# Shaping a nanobody around the helices of a pyrin domain

A phenylalanine is the only aromatic residue at this binding site. It sits on a helix with acidic residues close by, in a patch that mixes oily side chains with charged ones. The target is a pyrin domain-containing protein from the fish order Tetraodontiformes, and the sequence used may be just one domain of it. The binder is a 120-residue nanobody.

Target sequence: MTEQISKLLKDFLDELDDTMLREFKWYLGQHKERGSRPIQRSQLENTSRTETVDKLVQAYGAEGAVVTTVDVLYRMRLNDLATQLQNLRSTSA

Starting nanobody: QVQLQESGGGSVQAGGSLRLSCVASGSIDKIIAEDWYRQAPGKQRELVAGINLFGRTRYGDFVKGRFTISRDNAKNTVYLQMDSLKPEDTAVYYCAATKFLRILLTRTYWGHGTQVTVSS

This is the structural model for those sequences.
């Protein structure tokens, strides 16, 4: 499960060009959970897409990484990507 | 690219139990959902149970708590535990897996099917 989720998230980050990936990391380093920030912006500096996914999963767990990625994609106004990823979480059509 | 093989079907008396297995092989990374369907002669294929990559499950209304889907990721195997079987459960049971190929593209792969026969 964790490996499959990492590969899925990597595919979504591959849709981001370098400028968008930098914006993604900015929002990710700003993201709060229970009043704290599990990932600091300095931890994301110069990270690859794969390294960024690893940080996400380490900080939030497998499902939490998906939820967080959906939130960040919405903040970037990448609504089509965010909705696609959210729909893959759902079991019911 | 994904091969699914069902096993565990057979004949059982009403009230009995069976456990179906579905083993996935091939390019099985990025499977996002696995389902069991059934089809009786002259009827349309219907959902029995499903499980997604987060472990969330769903069941057809007729199941009424009698069946349980589960997954063993280490074995790439999905199970359907069928308890309190009834003659109306007689059907060919199919495993299906939905794979994420790329953004905006998924594909569903189907197994060969395994016969379940419940006699009164």
């Amino acid at each position: 499960m964790t490996e499959q989720i990492s590969k899925l998230l990597k595919d979504f980050l591959d849709e981001l060009d370098d400028t968008m990936l930098r914006e993604f990391k900015w929002y990710l380093g700003q993201h709060k959970e229970r009043g704290s920030r599990p990932i600091q912006r300095s931890q994301l500096e110069n990270t690859s897409r794969t390294e960024t996914v690893d940080k996400l999963v380490q900080a939030y767990g497998a499902e939490g990484a998906v939820v967080t990625t959906v939130d960040v994609l919405y903040r970037m106004r990448l609504n089509d990507l965010a909705t696609q990823l959210q729909n893959l979480r759902s079991t019911s059509a | 690219q994904v091969q699914l093989q069902e096993s565990g079907g057979g004949s059982v008396q009403a009230g009995g139990s069976l456990r179906l297995s579905c083993v996935a092989s091939g390019s099985i990374d990025k499977i996002i959902a696995e389902d069991w369907y059934r089809q009786a002669p002259g009827k349309q294929r219907e959902l029995v149970a499903g499980i997604n990559l987060f472990g969330r499950t769903r069941y057809g209304d007729f199941v009424k708590g009698r069946f349980t889907i589960s997954r063993d990721n280490a074995k790439n195997t999905v199970y359907l535990q069928m308890d309190s079987l009834k003659p109306e459960d007689t059907a060919v049971y199919y495993c299906a897996a939905t794979k994420f190929l790329r953004i905006l593209l998924t594909r569903t792969y189907w197994g060969h099917g395994t016969q379940v026969t419940v006699s009164s």

Residues are numbered sequentially along each chain, without an antibody numbering scheme. Every structure here, and every gain, loss or tie, is computed rather than measured.

At the start, the nanobody uses all three of its binding loops. In CDR1, Lys30 forms a salt bridge with the target's Asp11. In CDR2, Leu53 and Phe54 cover the target's Ile5, while Asn52 and Arg56 supply polar contacts. In CDR3, Phe100 and Ile103 meet the site's phenylalanine, Phe12, and Leu104 lies against the target's Gln84.

A script chooses the replacements, always in the nanobody. Each variant is built on the best design so far, the baseline, and compared with it.

## 1. What happens with phenylalanine in place of Arg58 and tyrosine in place of Phe100?

Prediction: The variant is a poorer predicted binder. In the baseline, Arg58 in CDR2 only grazes the target's Ala93, while Phe100 in CDR3 nestles among the target's Leu8, Asp11, Phe12 and Leu88. The variant cannot be placed reliably, so its contacts are unknown. A tyrosine hydroxyl may be awkward in that mostly oily spot, but either replacement could be responsible.

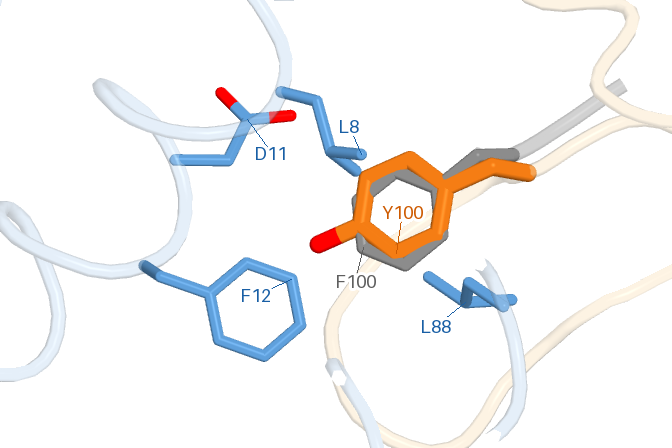
Tyrosine in place of Phe100 near the target's Leu8, Asp11, Phe12 and Leu88, with the old side chain in gray, the new one in orange and target residues in blue. These views use one predicted model apiece and draw its polar contacts as dashes; the text follows the consensus of the predictions, so the two can differ.

## 2. What about glutamine in place of Asp29 and methionine in place of Phe54?

Prediction: Computed binding goes down. Asp29 in CDR1 has only a faint contact with the target's Lys7, whereas Phe54 in CDR2 touches the target's Ile5, Glu63, Val66 and Arg89. The variant gives up both a negative charge near a lysine and a well-surrounded ring. With no dependable model of the complex, the two effects cannot be separated.

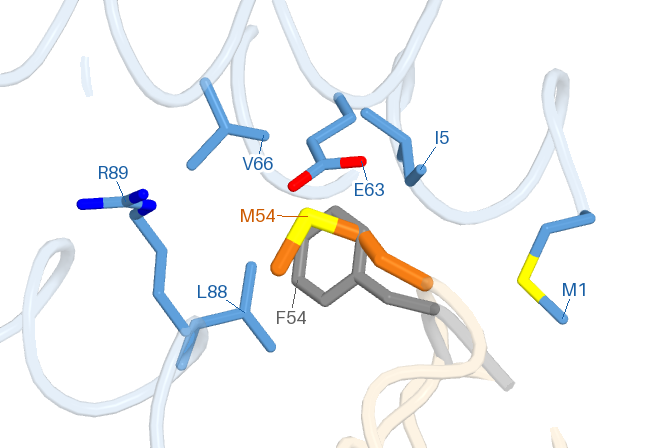
Methionine in place of Phe54, with the target's Ile5, Glu63, Val66 and Arg89 among the residues drawn.

## 3. How does valine in place of Ile32 fare?

Prediction: This variant outperforms the baseline in silico. Valine keeps isoleucine's branched, nonpolar character with one carbon fewer. Both side chains just brush the target's Leu88 from CDR1, so the contacts do not explain the gain. Val32 is carried forward.

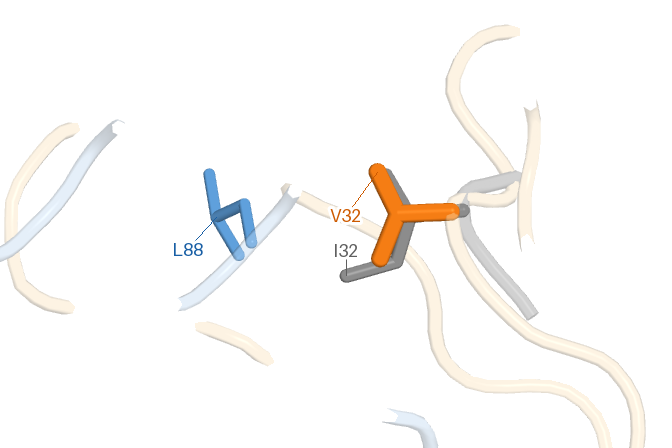
Valine in place of Ile32 beside the target's Leu88.

## 4. What does tyrosine in place of Leu53 do?

Prediction: It makes a poorer predicted binder. Leu53 in CDR2 rests on the target's Ile5, a simple pairing of aliphatic side chains. With tyrosine, the binding arrangement becomes uncertain. The larger ring may be hard to accommodate beside the target's first helix.

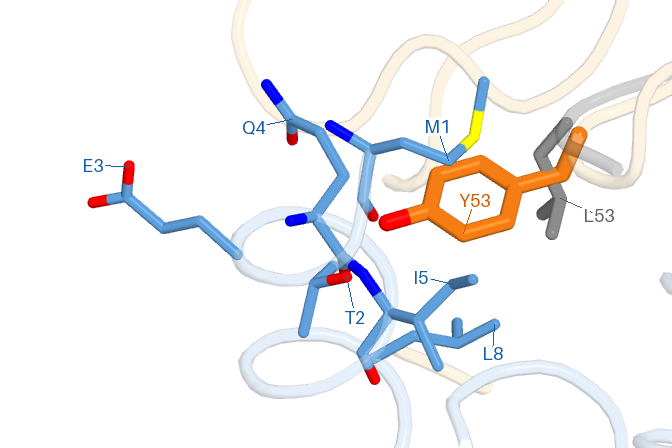
Tyrosine in place of Leu53, overlaid on the baseline's pose near the target's Gln4, Ile5 and Leu8.

## 5. What comes of valine in place of Leu53 and glutamine in place of Leu105?

Prediction: The pair underperforms in silico, and the model offers no trustworthy placement. Valine has less reach than Leu53 and might fall short of the target's Ile5. Leu105 in CDR3 has no consistent target contact, but a polar residue there could still affect its loop. Neither replacement can be singled out.

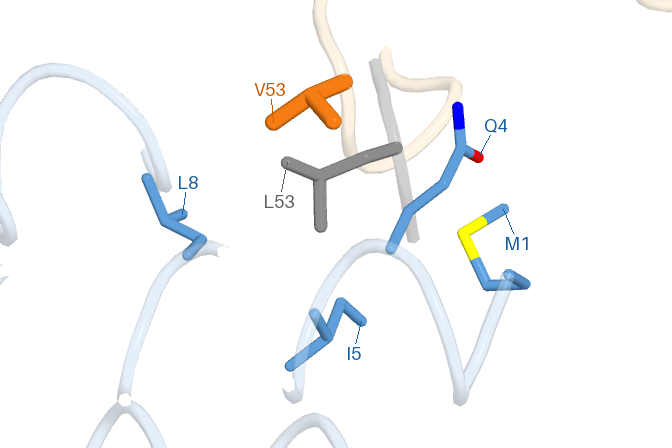
Valine in place of Leu53 near the target's Met1, Gln4, Ile5 and Leu8.

## 6. What does methionine in place of Phe54 do by itself?

Prediction: Computed binding goes down, so this replacement is costly even with Asp29 intact. The position of the bound nanobody is again uncertain. Methionine is hydrophobic but flexible, and it probably cannot stand in for a flat ring lying among the target's Ile5, Val66, Glu63 and Arg89.

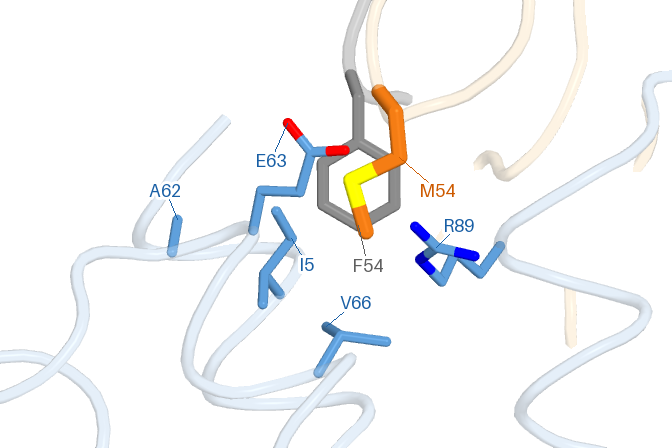
Methionine in place of Phe54 among the target's Ile5, Ala62, Glu63, Val66 and Arg89.

## 7. How about isoleucine in place of Leu53 and valine in place of Leu105?

Prediction: The result is a poorer predicted binder. Both replacements stay aliphatic but move the side chain's branch point next to the backbone. That could disturb the contact between Leu53 and the target's Ile5, or the shape of CDR3. Without a reliable pose, the cause stays open.

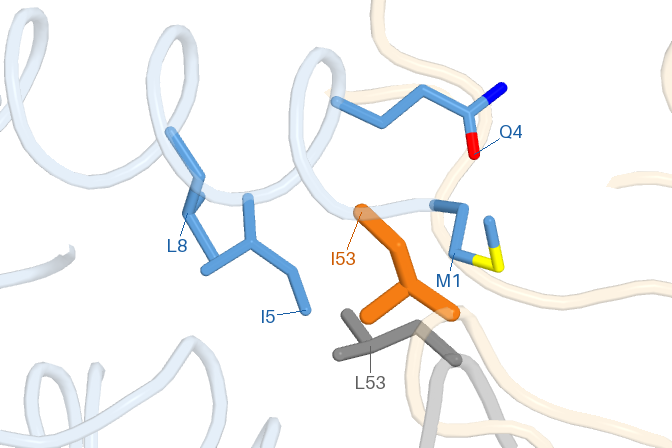
Isoleucine in place of Leu53 near the target's Met1, Gln4, Ile5 and Leu8.

## 8. What happens with leucine in place of Phe100 and proline in place of Ile103?

Prediction: Computed binding goes up sharply. Of the target residues that Phe100 touches, Leu100 keeps only Leu88. Ile103 lies against the target's Phe12, Glu15 and Leu81, whereas Pro103 lies against Asp11, Phe12 and Glu15 and makes a backbone hydrogen bond to Gln84.

CDR2 adjusts too. Asn52 gains a hydrogen bond to the backbone of the target's Leu88, and Arg56 gains one to that of Arg89. Phe54 now reaches Leu88, while Leu53 leaves Ile5. A smaller residue at 100 and a stiffer loop at 103 may let the whole nanobody seat better, though the credit belongs to the pair. Both replacements join the baseline.

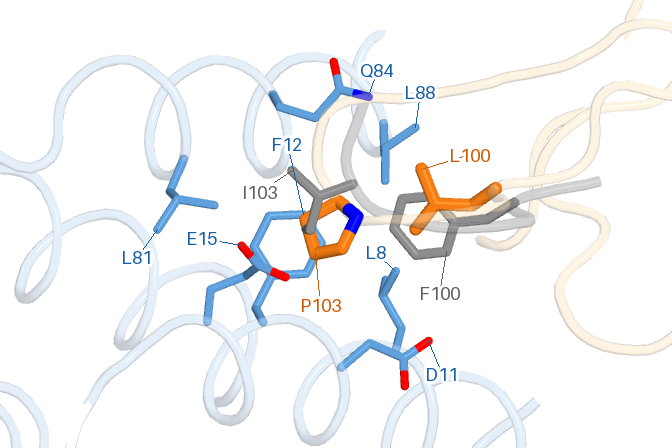
Leucine in place of Phe100 and proline in place of Ile103, with the target's Leu8, Asp11, Phe12, Glu15, Leu81, Gln84 and Leu88.

## 9. What does isoleucine in place of Leu53 do alone?

Prediction: Computed binding is essentially unchanged. In this baseline, Leu53 leans on the target's Gln4, while isoleucine only skims Gln4 and Leu8. A similarly sized aliphatic residue seems acceptable here. That does not convict Val105 in variant 7, because the baseline differs. Leu53 stays.

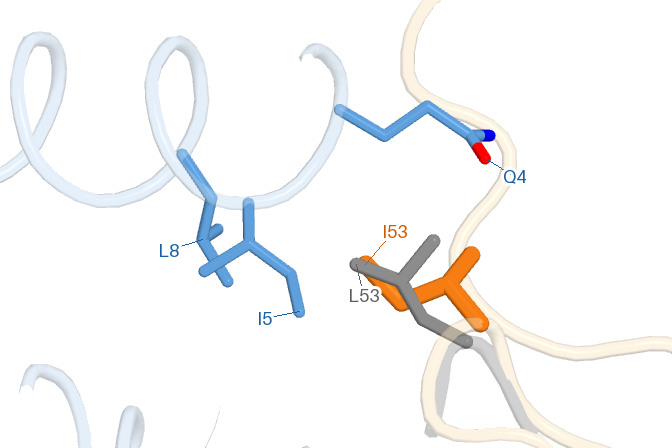
Isoleucine in place of Leu53 beside the target's Gln4, Ile5 and Leu8.

## 10. And tryptophan in place of Leu53?

Prediction: This is a much poorer predicted binder. Tryptophan keeps the contact with the target's Gln4 and spreads onto Ile5 and Leu8, so touching more of the target is no guarantee of improvement. Taken with the tyrosine result, this suggests that a bulky ring here interferes with how CDR2 sits on the helix.

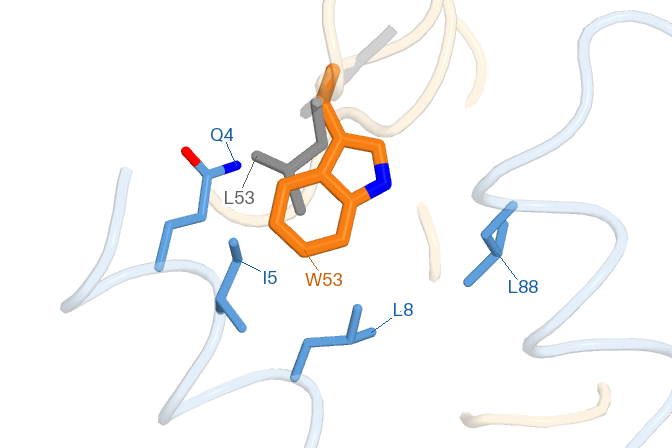
Tryptophan in place of Leu53 with the target's Gln4, Ile5, Leu8 and Leu88.

## 11. How does arginine in place of Pro103 fare?

Prediction: It underperforms in silico. A positive charge looks well matched to the target's Asp11 and Glu15, yet arginine makes only slight contact with Glu15. Proline's fit against Asp11 and Phe12 disappears, along with the hydrogen bond to Gln84. The nanobody's Leu104 also moves from the target's Asp80 and Leu81 to Asp11. Compact shape appears to matter more here than complementary charge.

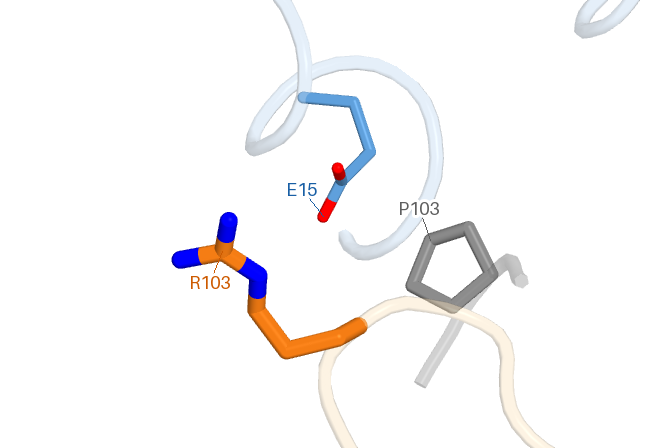
Arginine in place of Pro103 near the target's Glu15, with the baseline overlaid on the variant's pose.

## 12. What is the effect of lysine in place of Phe54?

Prediction: Computed binding goes down steeply, and no credible arrangement emerges. Lysine could in principle pair with the target's Glu63. However, Phe54 also covers the target's Ile5, Val66 and Leu88 and lies against Arg89. A positive charge among oily residues and beside an arginine is probably a bad trade for the ring.

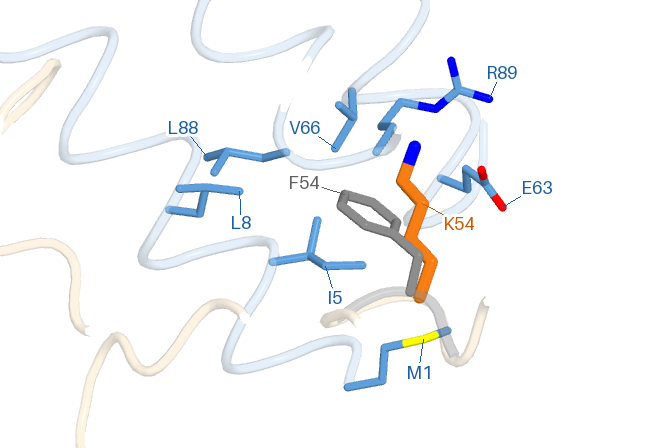
Lysine in place of Phe54, overlaid on the baseline's pose near the target's Ile5, Glu63, Val66, Leu88 and Arg89.

## 13. What comes of tryptophan in place of Val32?

Prediction: The variant underperforms by a wide margin in silico. Val32 by now sits against the target's Leu88. Tryptophan keeps that contact and extends to Ser92, and no contact is lost elsewhere, so the contacts alone do not explain the drop. Since valine also beats isoleucine, this position may simply favor a small side chain.

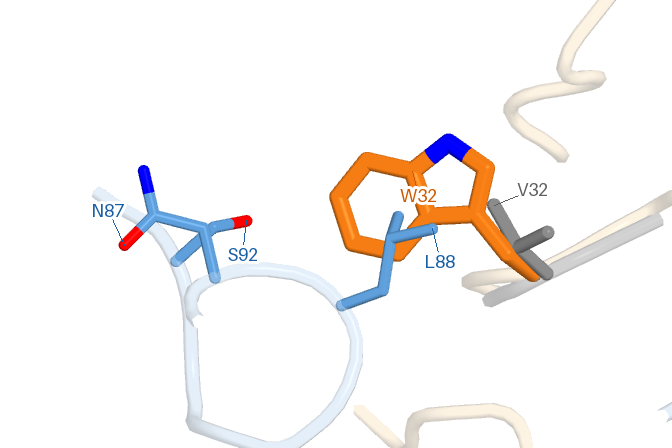
Tryptophan in place of Val32 near the target's Asn87, Leu88 and Ser92.

## 14. What does aspartate in place of Asn52 do?

Prediction: It gives a poorer predicted binder. From CDR2, Asn52 hydrogen-bonds to the backbone of the target's Leu88, Arg89 and Ser90, where a helix gives way to a loop. Aspartate merely brushes them. Phe54 also loses the target's Leu88, and Arg56 loses its hydrogen bond to Arg89. Aspartate has asparagine's shape but lacks its hydrogen-bond donor, which backbone carbonyls would likely need.

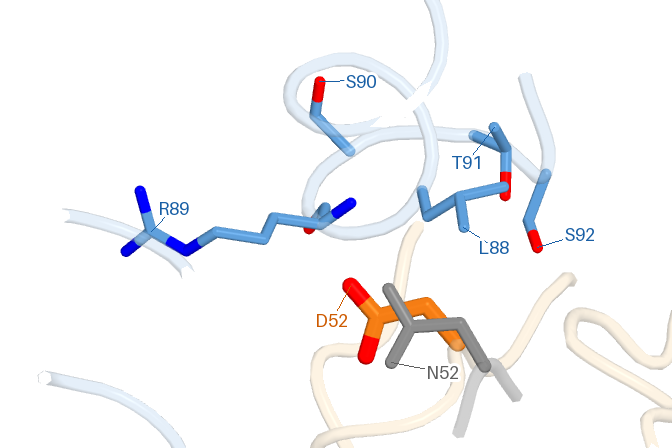
Aspartate in place of Asn52 beside the target's Leu88, Arg89, Ser90, Thr91 and Ser92.

## 15. How about tyrosine in place of Phe54?

Prediction: Computed binding goes down a long way, although the only addition is a hydroxyl. The ring still meets the target's Ile5, Leu88 and Arg89 but loses Glu63 and Val66. There may be no comfortable room for a polar tip. Together with methionine and lysine, this points to a need for a flat, wholly nonpolar side chain.

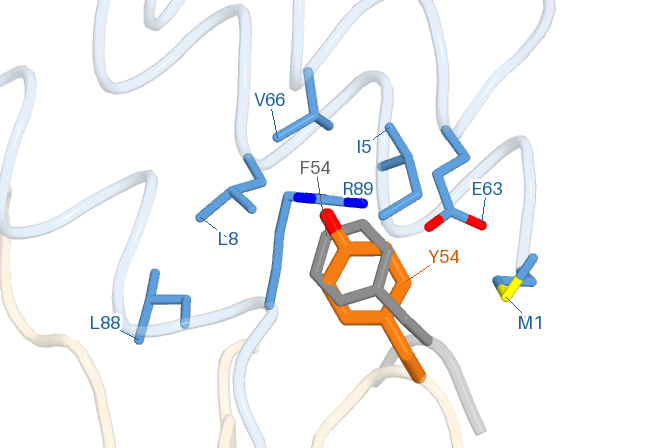
Tyrosine in place of Phe54, with the target's Ile5, Glu63, Val66, Leu88 and Arg89 among the residues drawn.

## 16. What happens with glutamine in place of Asn52?

Prediction: The variant is a far poorer predicted binder. Glutamine keeps the amide but carries it one carbon farther out. The backbone hydrogen bonds give way to glancing contacts with the target's Asn87 and Leu88. Phe54 shifts from the target's Glu63 to Leu8, and Arg56 loses both its salt bridge with Glu63 and its hydrogen bond to Arg89. Position 52 seems to need the amide at just asparagine's reach.

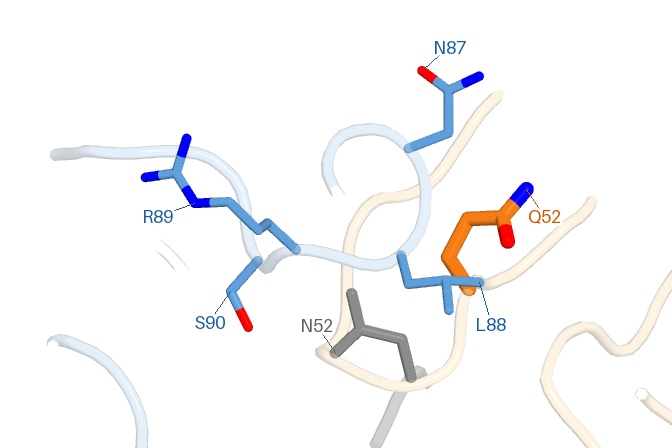
Glutamine in place of Asn52 near the target's Asn87, Leu88, Arg89 and Ser90.

## 17. What about serine in place of Arg56 and asparagine in place of Pro103?

Prediction: The pair underperforms heavily in silico. Arg56 in CDR2 bridges to the target's Glu63, hydrogen-bonds to the backbone of Arg89 and touches Thr91. Serine removes the like-charge pairing with Arg89, but also gives up those useful contacts. Asn103 only grazes the target's Glu15, losing proline's hold on Asp11, Phe12 and Gln84. Both loops lose contacts, and the blame cannot be divided.

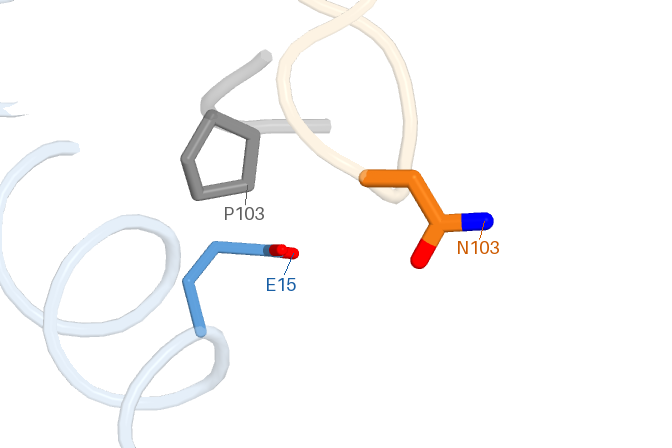
Asparagine in place of Pro103 near the target's Glu15, with the baseline overlaid on the variant's pose.

## 18. What does phenylalanine in place of Leu104 do?

Prediction: It makes a better predicted binder. This CDR3 position meets the target's Asp80, Leu81 and Gln84 both before and after, and the broader ring may cover that helical surface more fully. Elsewhere, Lys30 gains a backbone hydrogen bond to the target's Gln4, Leu53 returns to Ile5, and Leu100 reaches Phe12. Phe104 enters the baseline.

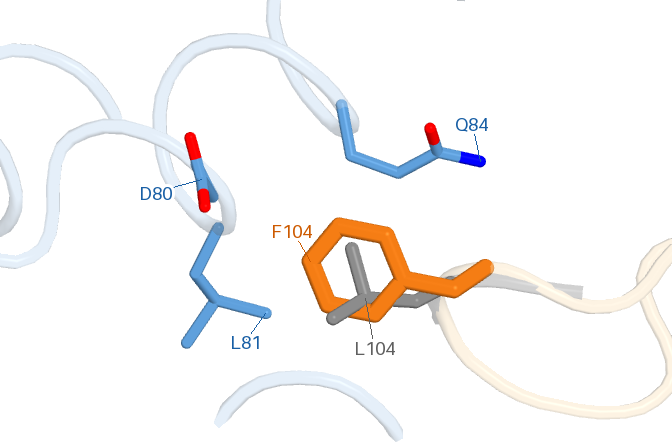
Phenylalanine in place of Leu104 against the target's Asp80, Leu81 and Gln84.

## 19. How does serine in place of Ala33 fare?

Prediction: The variant and the baseline are about level in silico. Neither alanine nor serine at this CDR1 position makes a lasting contact with the target, so the added hydroxyl has little to do. Arg58 picks up a contact with the target's Ala93, to no clear benefit. Ala33 stays.

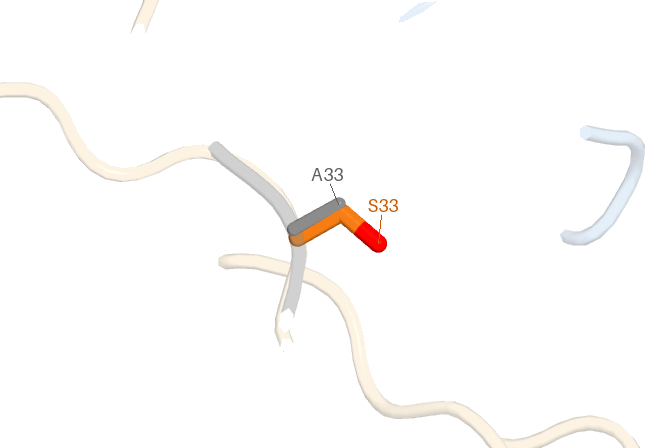
Serine in place of Ala33, with no target residue close enough to be drawn.

## What this target wants

The best design is variant 18, which carries Val32, Leu100, Pro103 and Phe104. It is a far better predicted binder than the starting nanobody, and its interface is modelled with confidence.

Final nanobody: QVQLQESGGGSVQAGGSLRLSCVASGSIDKIVAEDWYRQAPGKQRELVAGINLFGRTRYGDFVKGRFTISRDNAKNTVYLQMDSLKPEDTAVYYCAATKLLRPFLTRTYWGHGTQVTVSS

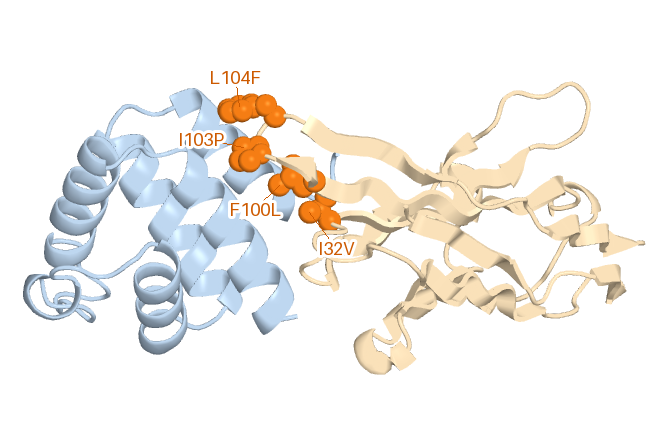
The final complex, with the target in pale blue, the nanobody in pale orange and the side chains that differ from the start as orange spheres.

In CDR2, the predictions favor phenylalanine at 54, set among the target's Ile5, Glu63, Val66, Leu88 and Arg89. They favor asparagine at 52 for hydrogen bonds to the backbone of the target's Arg89 and Ser90, and a medium aliphatic residue at 53, beside Ile5. Arg56 and, in CDR1, Lys30 supply salt bridges to the target's Glu63 and Asp11, though neither is tested alone. Position 32 does best with a small nonpolar side chain against the target's Leu88.

In CDR3, the predictions favor Leu100 and Pro103 together around the target's Phe12, with an aromatic ring at 104 over its Asp80, Leu81 and Gln84.

They argue against bulky rings at 32 and 53, flexible or polar-tipped residues at 54, a longer or acidic side chain at 52, and giving up Pro103 for a positive charge aimed at the target's nearby acids. Across the site, a close fit appears to count for more than extra contacts or an inviting charge.